# Tuning a minibinder against a winged helix-turn-helix domain

The surface this binder covered in the models was a mostly helical face of a winged helix-turn-helix domain from Bacteroidales. One target helix ran through the middle, acidic at one end and basic at the other, with the N-terminal helix to one side and a pair of strands to the other.

Target sequence: MELEKIGENAGKVWHVLNEGRELTIPELSRRIDLSHEDTTLAIGWLARENKIYIQRKNGQILVSNGIQQGLYFG

Starting binder, a 90-residue minibinder: MKKYKKLLEETNDAFVYFGFLIYIADEDISKKKKKEGIELLKEVFKLKKDKKKEIKDLEKIVKKTSNLFSEKTKKYEKELLKIIKEIKNS

At the outset, the binder's second helix lay along the target's central helix, from His36 to Arg48. Its first helix reached target Glu37, Asp38 and Leu41, while its later segments met the strands around target Ile54 and Arg56.

All structures and binding effects here were computed, and none was measured. In each trial, a script made substitutions in the template, meaning the best design up to that point.

## Trial 1: V16K

Given V16K, the binder was predicted to bind worse. Val16, on its second helix, had only grazed target Leu3, Ile6 and Leu41, and the lysine variant could not be placed reliably. A charge was plausibly a poor neighbour for these hydrophobic residues. The starting design remained the template.

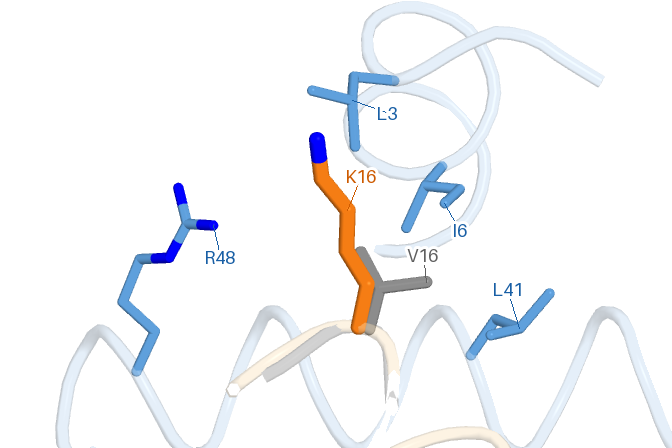
V16K laid onto the earlier pose, with the old side chain in gray, the new one in orange, and target Leu3, Ile6, Leu41 and Arg48 in blue. The close-ups each come from a single predicted structure, whose polar contacts are dashed; the text follows the consensus of the predictions, so the two can differ.

## Trial 2: I22V/L68F

The binder bearing I22V/L68F was predicted to engage the target less tightly than the template. Ile22, in the second helix, had rested against target Thr40, and Leu68, in the fourth, against target Leu71. One side chain shrank and the other grew, but the uncertain pose left no way to tell which mattered. Both were dropped.

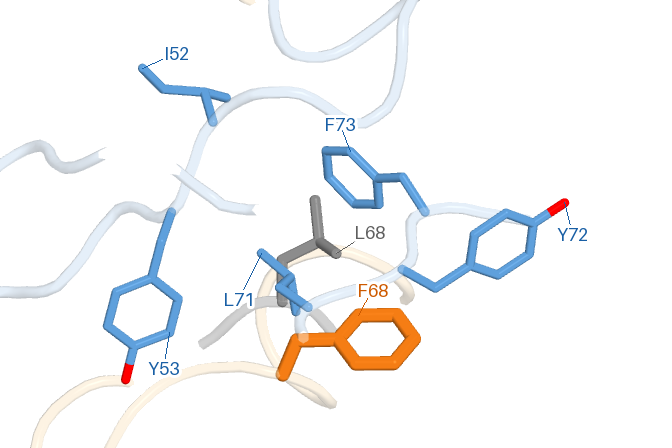
L68F near target Tyr53, Leu71, Tyr72 and Phe73.

## Trial 3: G19Q/E27Q

G19Q/E27Q versus the template: the variant came out weaker in the prediction and was set aside. The backbone of binder Gly19 had hydrogen-bonded to target Thr40, and the loop residue Glu27 had formed a salt bridge with target Arg56. No dependable pose emerged. Glutamine may have crowded the close helix contact at 19, and at 27 it removed the charge that the bridge required.

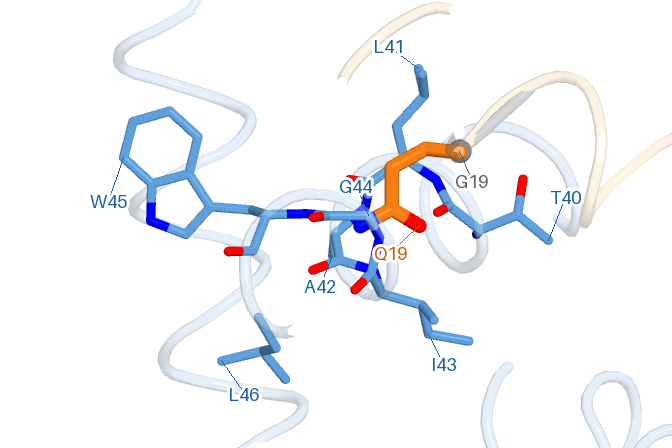
G19Q laid onto the earlier pose, beside the target stretch from Thr40 to Leu46.

## Trial 4: F15H

F15H made no appreciable difference to predicted binding. Phe15, on the binder's second helix, had leaned on target Ala47 and Arg48. The smaller, more polar histidine left the binder without a trustworthy placement, so the tie said little about its fit. The template kept phenylalanine.

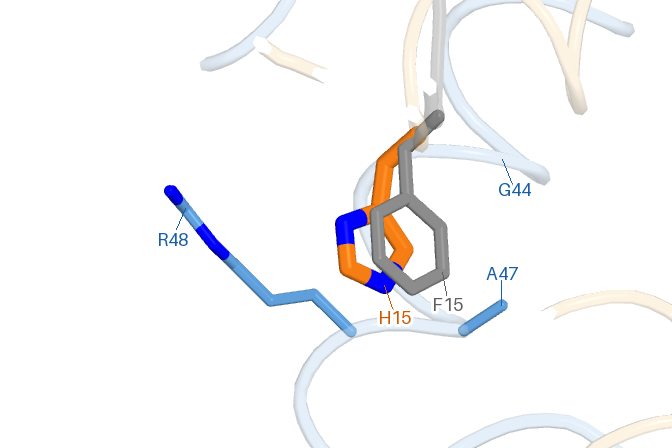
F15H beside target Gly44, Ala47 and Arg48.

## Trial 5: Y4F/D26Y

With Y4F/D26Y applied, predicted binding was greatly enhanced, and the pose shifted. Tyr4, in the binder's first helix, had hydrogen-bonded to target Ser35 and Asp38. Phe4 gave up those bonds, stayed against target Glu37 and Leu41, and made a backbone hydrogen bond to Glu37. Binder Lys3 now formed a salt bridge with target Asp38.

In the loop, binder Asp26 had hardly reached the target, whereas Tyr26 lay against target Ile25, Pro26 and His36. Better nonpolar packing may have outweighed the lost hydrogen bonds, which included binder Gly19's to target Thr40. Neither substitution could be credited alone, and both entered the template.

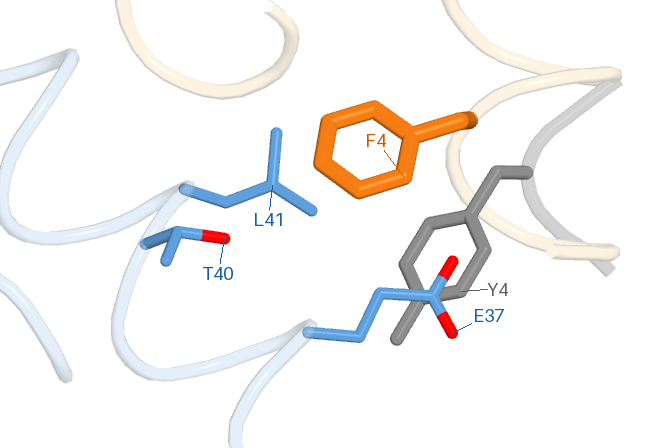
Y4F with the old binder laid onto the new pose, near target Glu37, Thr40 and Leu41.

## Trial 6: K2L/Y23R

With the template as the baseline, K2L/Y23R lowered predicted affinity and was not kept. Binder position 2 only brushed target Glu37, as either lysine or leucine. Tyr23, on the second helix, had covered target His36, Glu37 and Thr40. Arg23 lost His36 and gained no salt bridge with Glu37, suggesting that a flat ring suited this patch better. The bridge from binder Glu27 to target Arg56 also disappeared.

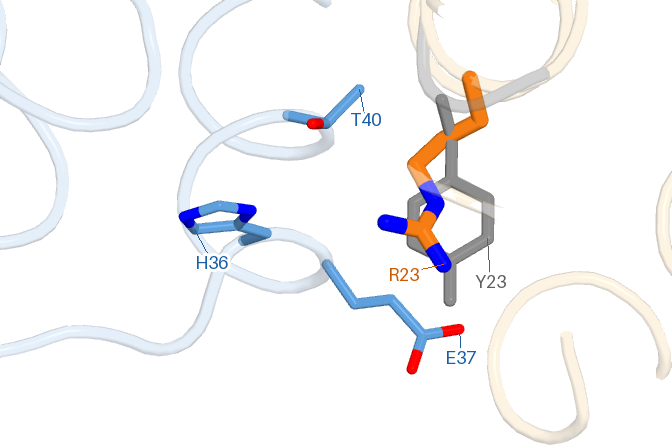
Y23R against target His36, Glu37 and Thr40.

## Trial 7: Y26V/N67Y

Once given Y26V/N67Y, the binder was expected to bind better. Val26 retained only target Ile25 from the tyrosine's contacts. On the binder's fourth helix, Asn67 had touched target Gly74, while Tyr67 settled against target Ile54, hydrogen-bonded to its backbone and made a backbone hydrogen bond with target Arg56.

Binder Asp28 also gained contact with target Pro26, and binder Leu68 with target Ile61. A ring with a polar tip plausibly suited the strand edge, though the valine may have contributed too. The pair became part of the template.

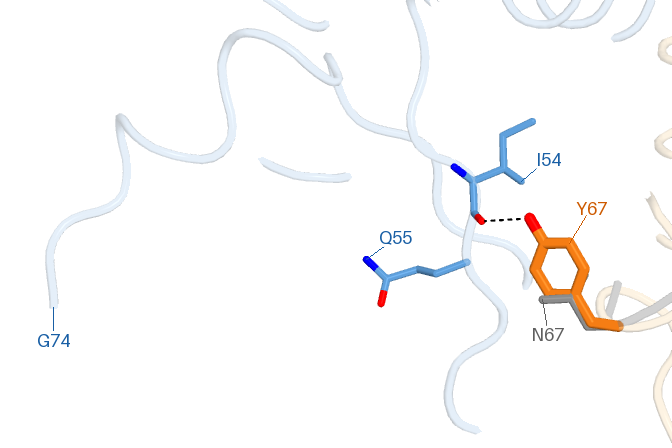
N67Y with target Ile54, Gln55 and Gly74.

## Trial 8: A14S/V26Y

The binder bearing A14S/V26Y engaged the target far less tightly in the prediction, and was discarded. Ser14, in the second helix, skimmed target Arg48 just as alanine had. Tyr26 recovered target Pro26 and His36, but binder Asp28 lost Pro26 and binder Leu68 lost target Ile61. The ring that had accompanied a gain in trial 5 may have fitted poorly alongside Tyr67, or serine may have weakened its helix.

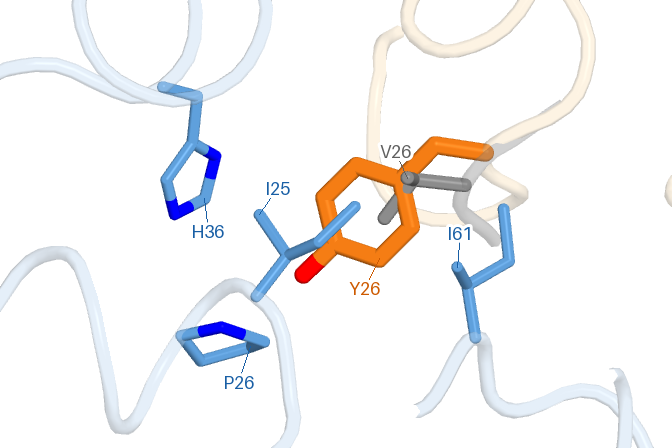
V26Y among target Ile25, Pro26, His36 and Ile61.

## Trial 9: E10K/F15H

For E10K/F15H against the template, the computed verdict was much weaker binding, and neither was adopted. Glu10, in the binder's first helix, had no lasting target contact. Phe15, however, now sat among target Leu3, Ile6, Trp45 and Arg48, a more hydrophobic setting than in trial 4. That could explain why histidine seemed less tolerable here, although the pose was unresolved and the charge reversal might also have mattered.

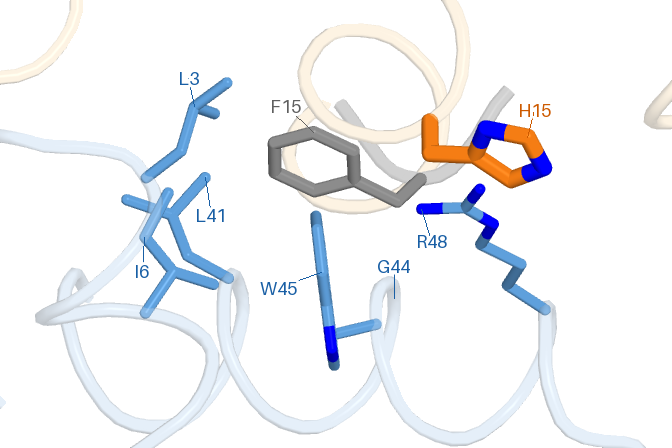
F15H amid target Leu3, Ile6, Leu41, Trp45 and Arg48.

## Trial 10: A14S/F15H

A14S/F15H made the binder's predicted binding much worse, so the template stood. In a shifted pose, Ser14 hydrogen-bonded to target Arg48, and His15 to target Glu49. His15 still touched target Trp45 and Arg48 but had left Leu3 and Ile6, and binder Asp13 lost its salt bridge to Arg48. The new polar bonds apparently did not repay these losses.

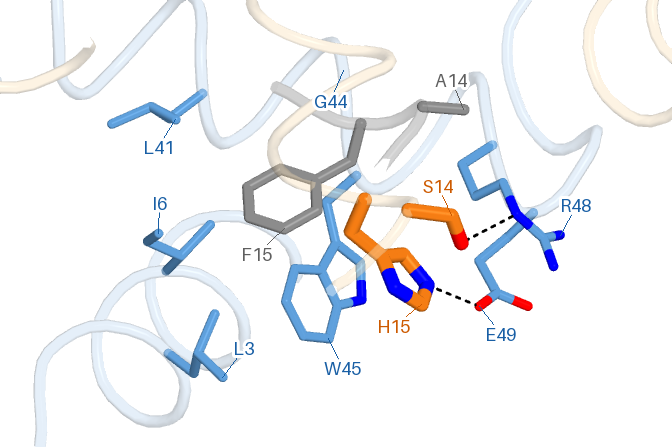
F15H and A14S with target Leu3, Ile6, Trp45, Arg48 and Glu49.

## Trial 11: T65I

With T65I applied, modelled binding was enhanced, and isoleucine was carried forward. This position in the binder's fourth helix made no persistent target contact before or after, so direct contacts did not explain the gain. Elsewhere, binder Gly19 regained its backbone hydrogen bond to target Thr40, and binder Leu68 reached target Gln55. Isoleucine, more hydrophobic and more at home in a helix than threonine, may have steadied the binder's own fold.

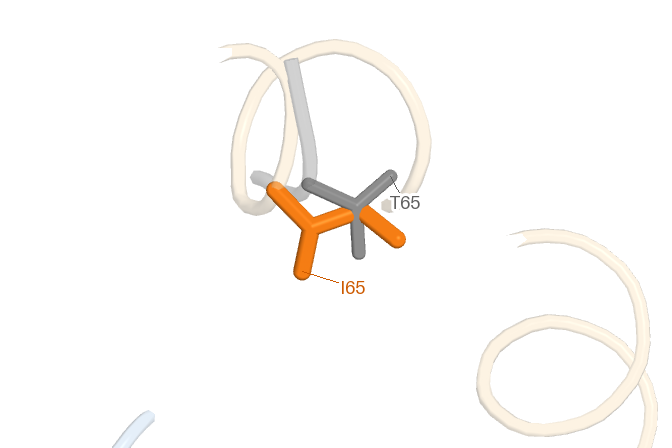
T65I, with no target residue near enough to be drawn.

## Trial 12: L68F

Relative to the template, L68F sharply lowered predicted affinity. Binder Leu68 had nestled against target Ile54, Gln55 and Ile61. Phe68 kept Ile54, reached target Phe73 and made a backbone hydrogen bond to target Arg56, but left Gln55 and Ile61. Binder Glu27 and Asp28 also lost their contacts with target Gly59 and Pro26. The ring probably had the wrong shape for this site, and leucine stayed.

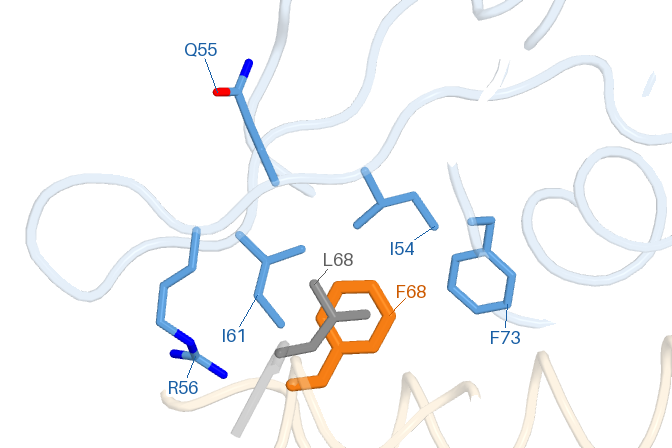
L68F beside target Ile54, Gln55, Arg56, Ile61 and Phe73.

## Trial 13: F15H/L68I

Given F15H/L68I, the binder was expected to bind far worse, and it had no reliable pose. Phe15's pocket by then included target Leu41, while Leu68 lay on the target's strands. Isoleucine branches closer to the backbone than leucine and might have fitted differently, but its effect could not be separated from the histidine's. Neither was retained.

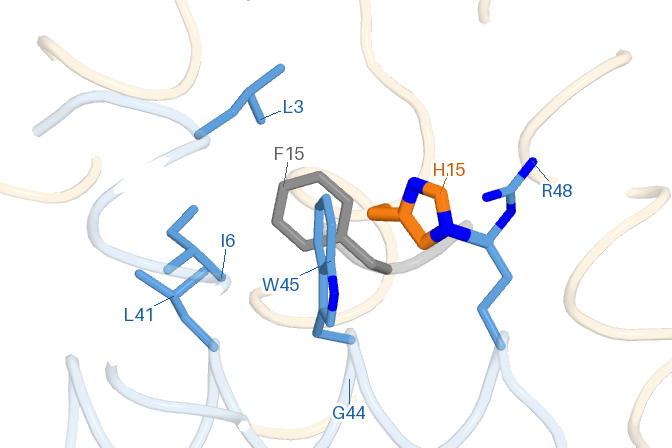
F15H surrounded by target Leu3, Ile6, Leu41, Trp45 and Arg48.

## Trial 14: D28V/S70R

The binder bearing D28V/S70R was modelled as binding much less tightly, leaving the template unchanged. Both positions lay in binder loops, with Asp28 against target Pro26 and Ser70 at the fringe of target Arg56 and Gly59. The variant's placement was uncertain. Valine could have altered the loop's shape, or the new arginine could have repelled target Arg56.

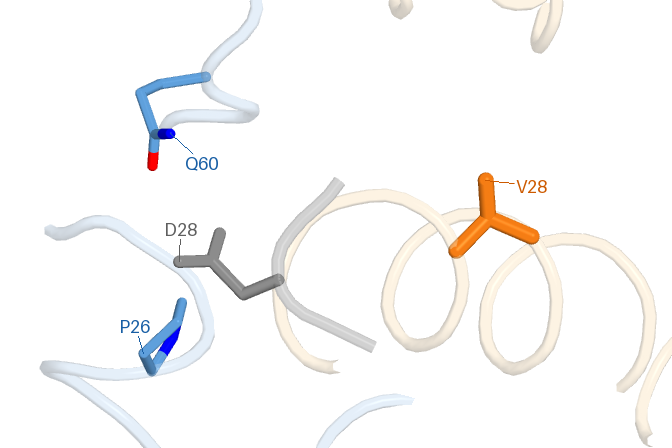
D28V laid onto the earlier pose, near target Pro26 and Gln60.

## Trial 15: F15H/V26D

F15H/V26D versus the template: the variant was predicted to be far weaker and was dropped. His15 again hydrogen-bonded to target Glu49, abandoning target Leu3, Ile6 and Leu41. Asp26 exchanged valine's contact with target Ile25 for a hydrogen bond to target His36. Binder Glu27 recovered its salt bridge to target Arg56, but binder Asp13 lost its own to target Arg48. Trading hydrophobic contact for polar bonds again appeared costly.

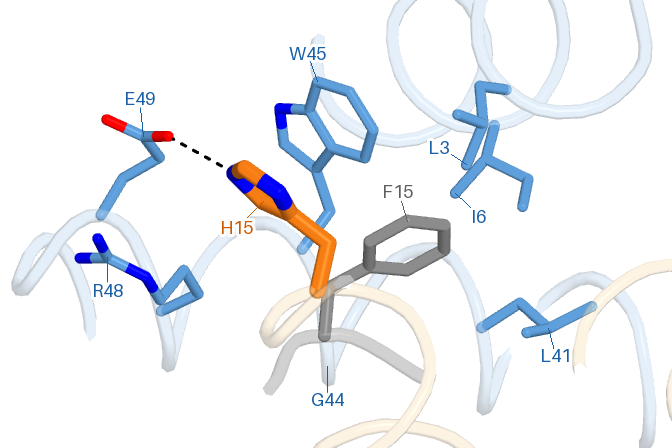
F15H with target Leu3, Ile6, Leu41, Trp45, Arg48 and Glu49.

## Trial 16: A14V/G19M

A14V/G19M left the binder much worse in computed binding and was rejected. Ala14 had come to rest against target Arg48, a contact that Val14 did not hold. Met19 reached target Ile6, Gly44 and Trp45 but lacked glycine's backbone hydrogen bond to target Thr40. Binder Leu7 lost target Ile6 and Leu41, and the bridge from binder Asp13 to Arg48 broke. Added bulk may have wedged the helices apart, consistent with the G19Q variant.

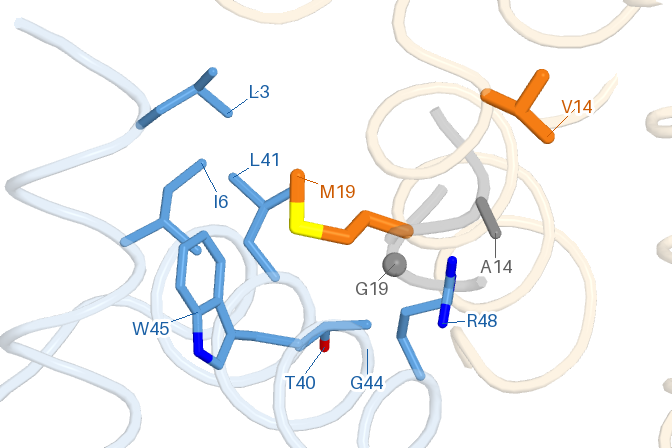
G19M and A14V near target Ile6, Thr40, Gly44, Trp45 and Arg48.

## Trial 17: F4I/E27L

With F4I/E27L applied, predicted binding was greatly reduced, and the template was kept. Ile4 touched target Glu37 and Leu41 as phenylalanine had, adding a backbone hydrogen bond to Glu37. Leu27 left glutamate's place by target Gly59 for target Ile25, while binder Val26 moved from Ile25 to target Ile61. Binder Gly19 lost its bond to target Thr40. Loop rearrangement was one possible cause and loss of the ring another.

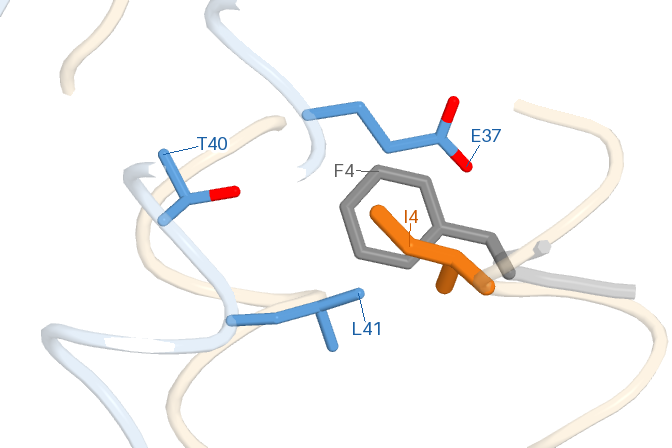
F4I beside target Glu37, Thr40 and Leu41.

## The resulting design

The best design came from trial 11 and differed from the start by Y4F/D26V/T65I/N67Y. It was predicted to bind far better than the starting binder, with a confidently modelled interface.

Final binder: MKKFKKLLEETNDAFVYFGFLIYIAVEDISKKKKKEGIELLKEVFKLKKDKKKEIKDLEKIVKKISYLFSEKTKKYEKELLKIIKEIKNS

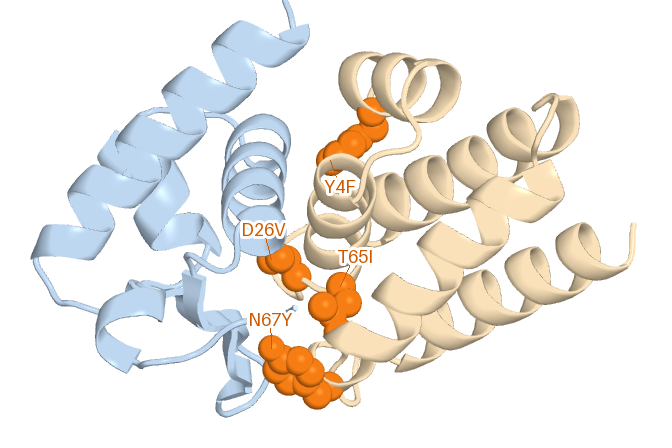
The final complex, with the target in pale blue, the binder in pale orange and side chains that differ from the start as orange spheres.

## What this target wants from a binder

The predictions favored a hydrophobic centre, with binder Phe15 among target Leu3, Ile6, Leu41, Trp45 and Arg48. Binder Phe4, Leu7, Phe18, Ile22 and Tyr23 extended this cover along the central helix, while small residues at 14 and 19, alanine and glycine, appeared to allow a close approach. Salt bridges flanked it, from binder Lys3 to target Asp38 and from binder Asp13 to target Arg48.

At the strands, the models favored binder Tyr67, for packing and hydrogen bonding at target Ile54, and Leu68, for its fit against target Ile61. Away from the interface they preferred isoleucine to threonine at 65. The favored binder loop had a compact valine at 26, against target Ile25, followed by Glu27 and Asp28.

The predictions argued against lysine at 16 and phenylalanine at 68, each tested alone. Evidence from pairs also discouraged bulk at 19, arginine at 23, and histidine at 15 once that position sat in the hydrophobic pocket. New hydrogen bonds were generally not favored when they came at the expense of that pocket.